# Side-chain replacements at a nanobody interface with adenylate kinase

The surface of adenylate kinase covered by this nanobody combines several loops rich in charged residues with a helical face bearing both nonpolar and charged side chains.

Target sequence: MDKAFKVYIIGSVASGKTTLAKKISESSGIPYYELDNVIWKKHEDGDIKRTAEERDEIFNNIVNKDSWIIEDVCRSCFKDGLKKADLIIVLDIPAFYRKKNILLRWIKQNLGLEKSDYKPTIKMLRLMYKWCNEYDDKKDQFMKKIDPYMDKVKIMKTYPKYDII

Starting nanobody sequence: EVQLVESGGGLVQPGGSLTLSCAASGFTISDYNMAWYRQAPGKKRELVAYIRIDGGTHYMKSVKGRFTISRDNAKNSVYLQMNSLRAEDTAVYYCAAFEFYGELEYWGQGTLVTVSS

The two are predicted to dock like this:
């Protein structure tokens, strides 16, 4: 695998995109970035949404590097990542399996077996399912944005294993 | 069809109190991070307080202990209780709603708060 490599991983909540980004980063030595952290600035009392100017500056600093791994739900503000990527991975996991994982993680978080940035309430579980559905409703739209780059797209319909790529 | 409408602004003396209200229509506030921002003449808009989907709150340093953000999901409304008001709190106050995974942000038109003798 080339050392100067740029990967954009796209998927819904609970699609495994962060896990895949971490695994590729560990095996390649390339840093990975969760673009939610570019949207939201971590603060001691919670997350604060960045301005568009601050967000775009941070994003541009990432994607102008020679190598990077980014992961997102394919927000339009990060569309330059599609053009600059050497490989685009779309995690197209069936909704049933993604929703099953949402529930399993929610249970683990309530049992103290997994850390959570947000309190794992029933309301949060419902919201995770809503976001999963909204991603699926918009899938045709963001796939059209990816269309010009299909020669570098890999679509995965099952959860990635650690030896993928 | 989505609206955020602020109310409750006005003229108040230093040390006084005001409650700002923000009524939302066209969406359910319980699914959004909600915030109050303010902009004084000649200054940049700044975050005053926000309330997370999970109920966690954050306040700018100068208002912490004086201001309280809250939400009432049944009335689809967000409030800012402002106590011990000071002249430097004079500003137009804006209600905002932010989608976590989406790109949508909604802003109200603002309500003027003037703290003056």

Numbering is sequential along each chain and follows no antibody scheme. The target's loops supply W40, H43, D45 to K49, V73, R75, S76 and D117 to K119, while its helical face includes L127, K130, W131 and E134. All structures, and all effects on binding, are computed rather than measured. Each design is made from and compared with the baseline, the best design up to that point.

## CDR3 beside target K49 and E134

The first design, E105Y, replaces a binder glutamate that forms a salt bridge with target K49. The change is predicted to reduce affinity. The tyrosine cannot be placed reliably, but loss of the charge pair is a plausible cause.

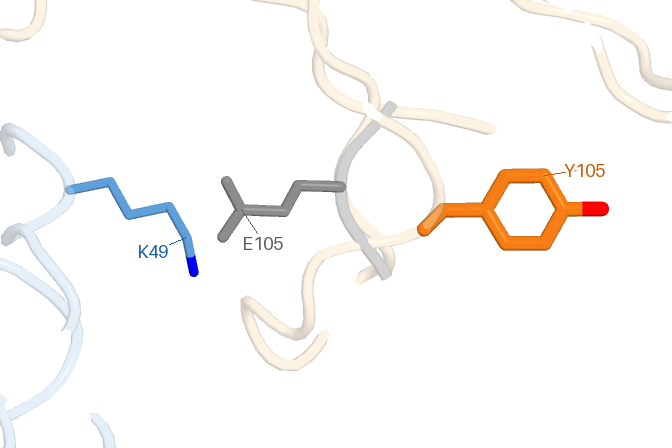
E105Y beside target K49, with the old side chain in gray, the new one in orange and target residues in blue. Throughout, dashed lines are the polar contacts of just the one model drawn; some don't hold up in repeat predictions, and the text doesn't count them.

E105W exchanges the same partner of target K49 for tryptophan. This variant is modelled to engage the target less strongly than the baseline. Its geometry is also uncertain, although the two results suggest that an aromatic ring is a poor substitute for the carboxylate.

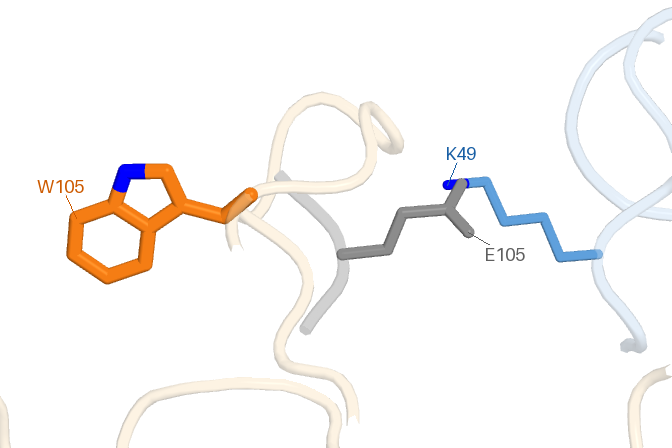
E105W beside target K49.

E99D shortens an acidic binder side chain lying near target E134. After this replacement the binder is predicted to bind more tightly, and the design becomes the baseline. D99 only grazes target W40, and withdrawing its charge from E134 may ease repulsion. Other contacts also shift: binder Y101 gains packing against target V73 and R75, while binder F100 loses its contacts with target W40 and R75.

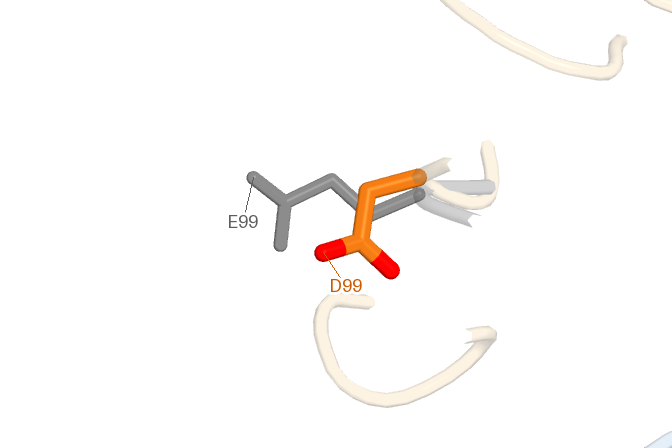
E99D, with no target residue near enough to be drawn.

## CDR1 and CDR3 on the helical face

D31T replaces a CDR1 aspartate that lies against target L127 and pairs with K130. The computed effect is a loss of affinity. No dependable structure results, but a neutral threonine cannot keep the salt bridge, which may account for the decline.

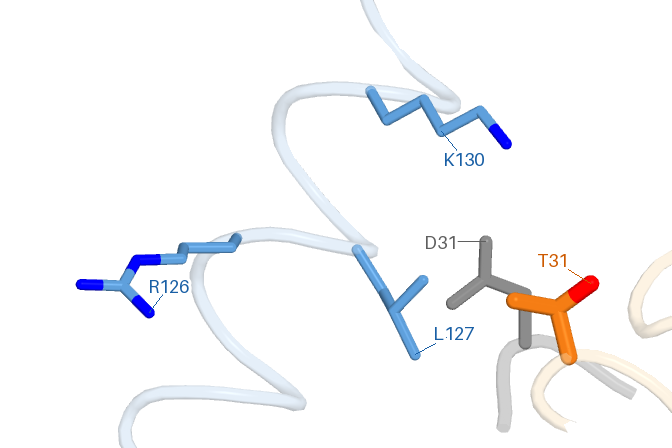
D31T with target R126, L127 and K130.

D31I/F100W changes that aspartate together with a CDR3 phenylalanine resting on target V13, Y118 and W131. The variant is predicted to engage the target far less strongly than the baseline. Neither new side chain has a reliable position, and this design alone cannot apportion the loss.

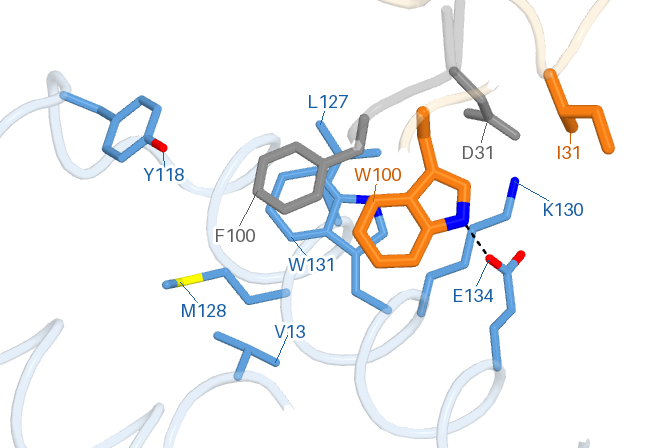
D31I/F100W with target V13, Y118, L127, K130 and W131.

F100W alone enlarges the ring that meets target V13, Y118 and W131. The binder is expected to bind much more loosely, so this replacement suffices for a large loss without D31I. The new contacts are unresolved; the indole may be too bulky for the space.

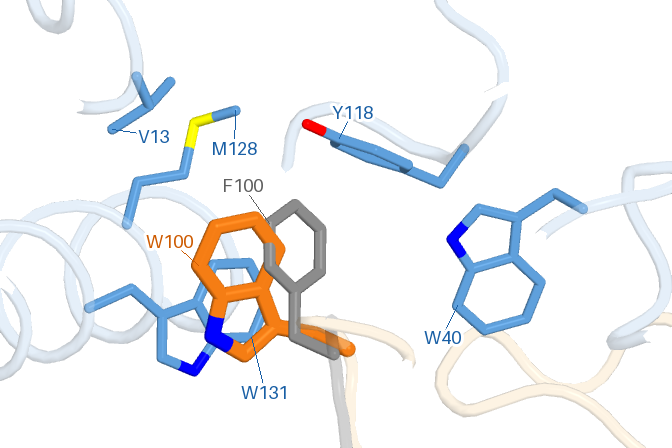
F100W among target V13, W40, Y118, M128 and W131.

## The target loops around K49 and Y118

F98Y adds a hydroxyl to a CDR3 ring that leans on target K49. In the modelled complex, this is an affinity-reducing change. Y98 still lies against the lysine, so the contacts do not explain the result.

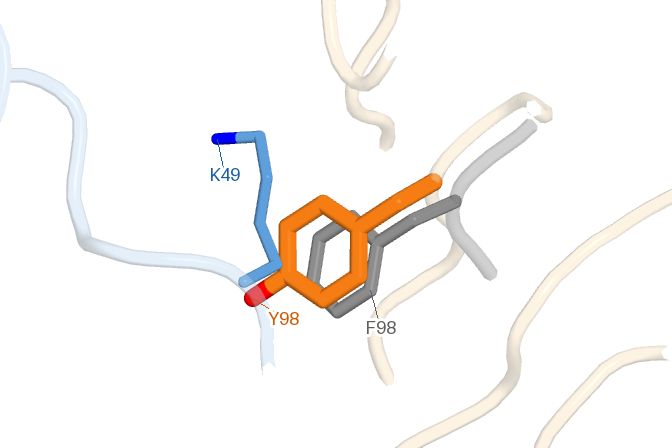
F98Y beside target K49.

D54N neutralizes a CDR2 aspartate that touches target Y118 and hydrogen-bonds to the K119 backbone. The variant is expected to hold the target less strongly than the baseline. Its placement is uncertain, but an amide may accept that backbone hydrogen bond less well than a carboxylate.

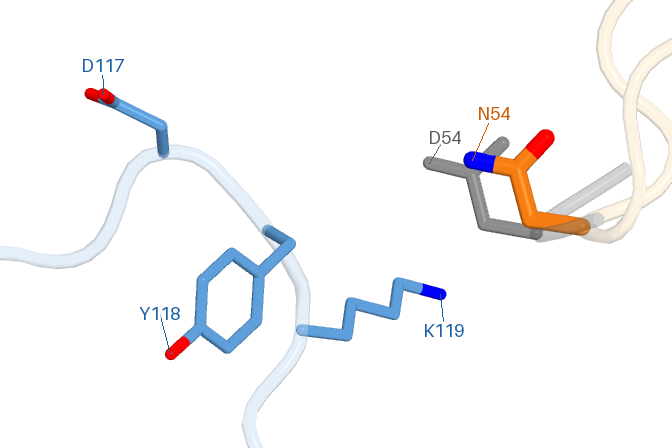
D54N with target D117, Y118 and K119.

Y50M replaces a CDR2 tyrosine that, in this baseline, sits against target I48. The binder is predicted to bind about as before, and the replacement is not carried forward. M50 makes only glancing contact with target W40, D47 and K49, suggesting that the tyrosine's packing contributes little.

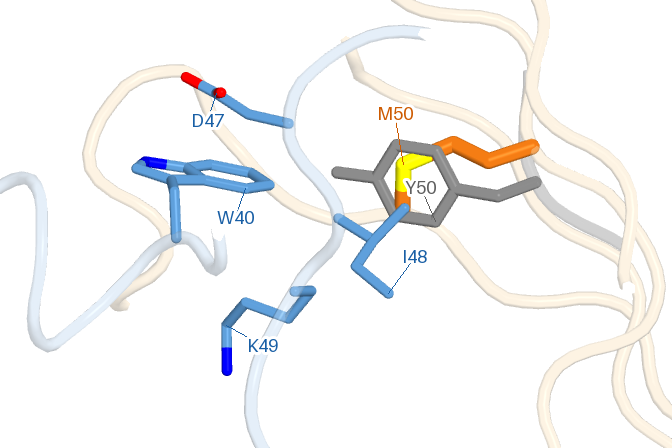
Y50M with target W40, D47, I48 and K49.

R52G removes a CDR2 side chain that contacts target G46 and Y118 and hydrogen-bonds to the D117 backbone. The prediction is a large reduction in affinity. No trustworthy arrangement emerges, but glycine presumably cannot span the two target loops and may also make CDR2 more flexible.

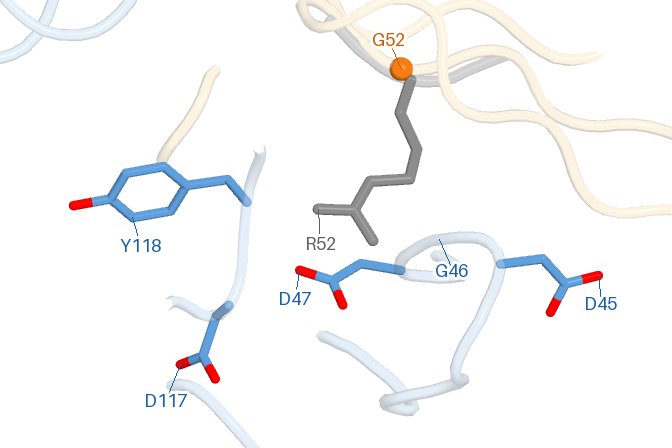
R52G with target D45, G46, D47, D117 and Y118.

## Around target W131, Y118 and W40

F100H puts a smaller, polar ring in place of the binder phenylalanine touching target V13, Y118 and W131. The variant is computed to engage the target more strongly than the baseline and is carried forward. H100 both packs against W131 and hydrogen-bonds to it, while binder I53 gains contact with target M124. A compact ring with a polar partner plausibly suits this site, consistent with the poor showing of tryptophan.

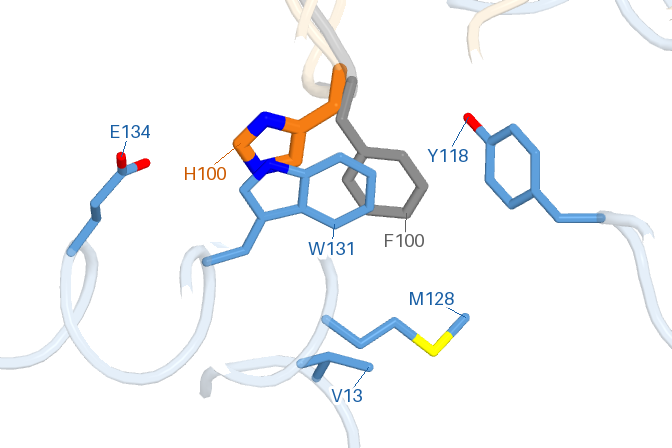
F100H among target V13, Y118, M128, W131 and E134.

R52Y substitutes tyrosine for the binder arginine linking target G46 with D117 and Y118. The binder is then expected to bind more loosely. Y52 turns to target D45, G46 and D47, hydrogen-bonding to the backbone of the latter two, and binder D54 loses its packing on target Y118. The new bonds apparently do not repay the reduced contact with the Y118 loop.

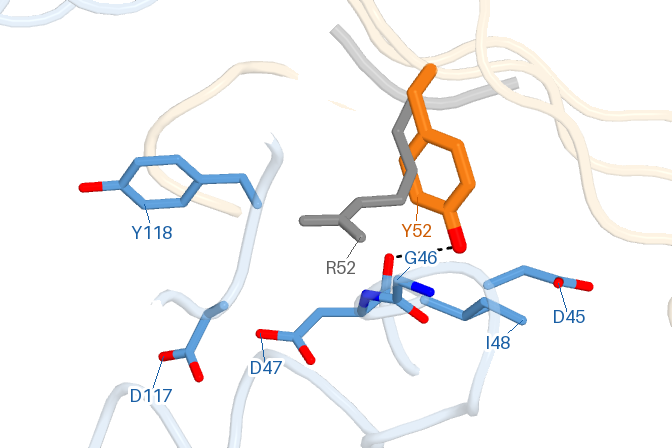
R52Y with target D45 to I48, D117 and Y118.

H58Y/H100W replaces two binder histidines, one in CDR2 against target H43 and I48, the other bonded to target W131. Together they are predicted to reduce affinity sharply. Neither new ring can be located with confidence. The earlier F100W result makes W100 a likely contributor, but the effect of H58Y is not isolated.

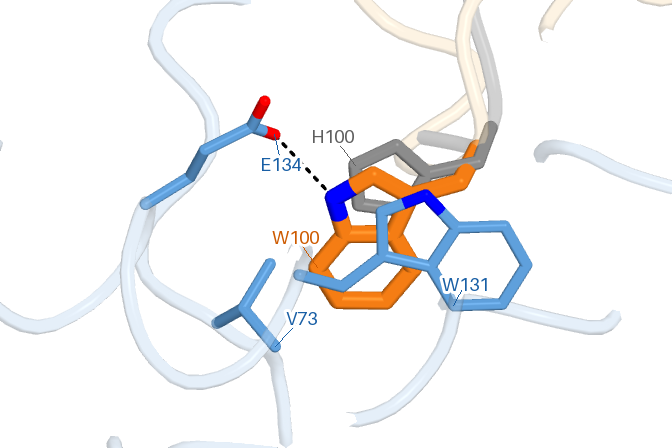
H100W with target V73, W131 and E134.

G102W introduces a large side chain at a CDR3 glycine that only brushes target I39, W40 and K49. Modelled engagement is far weaker than for the baseline. The structure is uncertain; the indole may crowd the interface, or the loop may need glycine's backbone freedom.

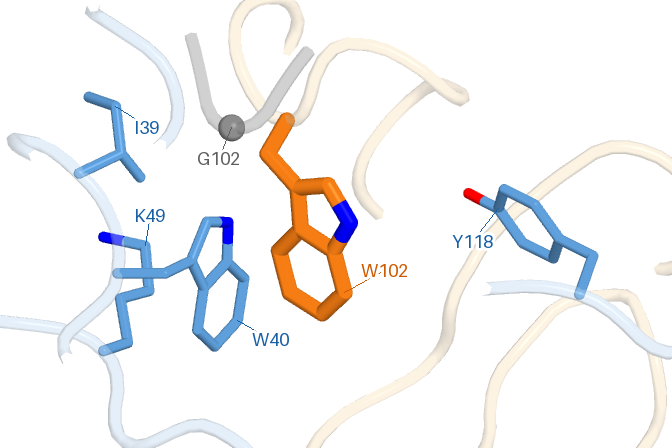
G102W with target I39, W40, K49 and Y118.

G102N places an amide at the same lightly contacting position. Predicted binding is looser than for the baseline. N102 packs against target W40, as does binder Y50, which gives up target I48 and K49. Binder K44 also gains a salt bridge with target E53. The net loss suggests that even a modest side chain disturbs the fit that glycine allows.

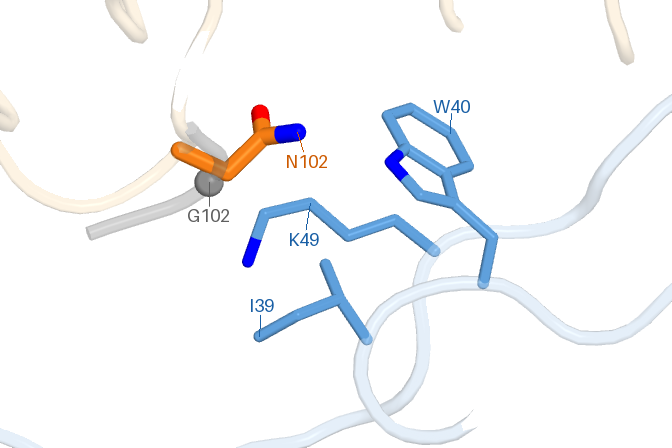
G102N with target I39, W40 and K49.

N33H replaces a CDR1 asparagine resting on target W40. This is predicted to enhance affinity, and the design becomes the baseline. H33 keeps the W40 contact and adds packing and a hydrogen bond with target Y118. The imidazole probably helps by reaching both aromatic residues at once.

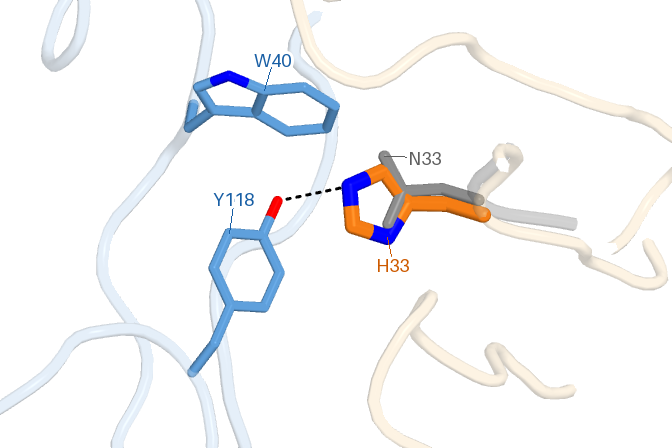
N33H with target W40 and Y118.

## The target loops around D45, R75 and D117

Y50R/Y101N replaces two binder tyrosines. Y50 touches target I48 and now hydrogen-bonds to the D47 backbone, while Y101 touches target V73 and bonds through its own backbone to R75. The variant is modelled to engage the target more strongly than the baseline, and both replacements are kept. R50 hydrogen-bonds to the backbone of target D45, G46 and D47; N101 retains the backbone bond to target R75 and packs against it. Arginine plausibly suits the acidic loop, but neither replacement can be credited separately.

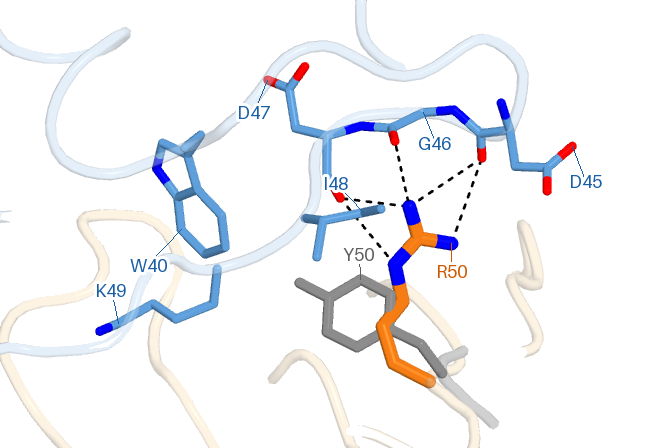
Y50R with target W40 and D45 to K49.

R52Y recurs on this baseline, where binder R52 contacts target Y118 and forms both a backbone hydrogen bond and a salt bridge with D117. After the replacement the binder is predicted to bind much more loosely. Y52 again moves to target G46 and D47, and hydrogen bonds disappear between binder H33 and target Y118 and between binder R50 and target D45. These losses, with that of the salt bridge, may explain the larger penalty here.

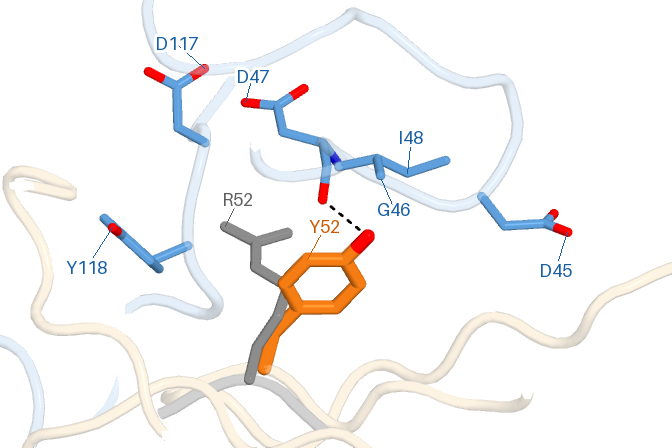
R52Y with target D45 to I48, D117 and Y118.

## The interface as a whole

The best design carries N33H/Y50R/E99D/F100H/Y101N. It is predicted to bind far better than the starting nanobody, and its interface is modelled with moderate confidence.

Final nanobody sequence: EVQLVESGGGLVQPGGSLTLSCAASGFTISDYHMAWYRQAPGKKRELVARIRIDGGTHYMKSVKGRFTISRDNAKNSVYLQMNSLRAEDTAVYYCAAFDHNGELEYWGQGTLVTVSS

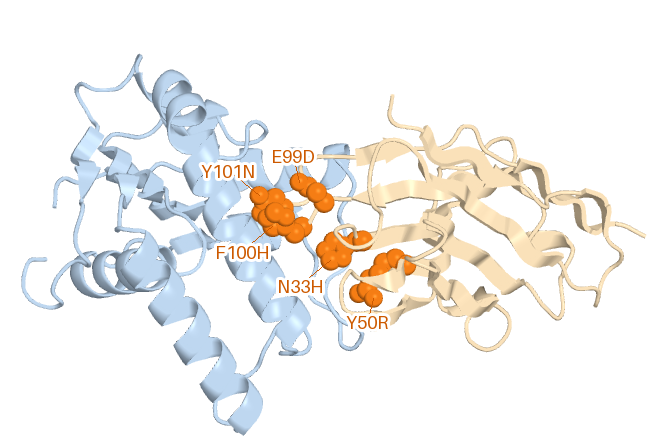
The final complex, with the target in pale blue, the binder in pale orange and side chains that differ from the start as orange spheres.

The predictions favor compact, hydrogen-bonding rings against the target's aromatic residues: binder H33 at W40 and Y118, and binder H100 at W131. They favor arginine at binder position 52 for target D117 and Y118 and, as a jointly tested pair, binder R50 along the target's D45 to D47 backbone with binder N101 beside target R75. Carboxylates are preferred at binder positions 31, 54 and 105, facing target K130, the K119 backbone and K49 respectively. Binder position 99 does better with aspartate than glutamate, 98 with phenylalanine than tyrosine, and 102 with glycine than either alternative tried.

The predictions disfavor tryptophan at binder positions 100, 102 and 105, removal of the lysine-facing carboxylates, and giving up the hold of binder R52 on the target's D117 loop, even in exchange for new hydrogen bonds nearby.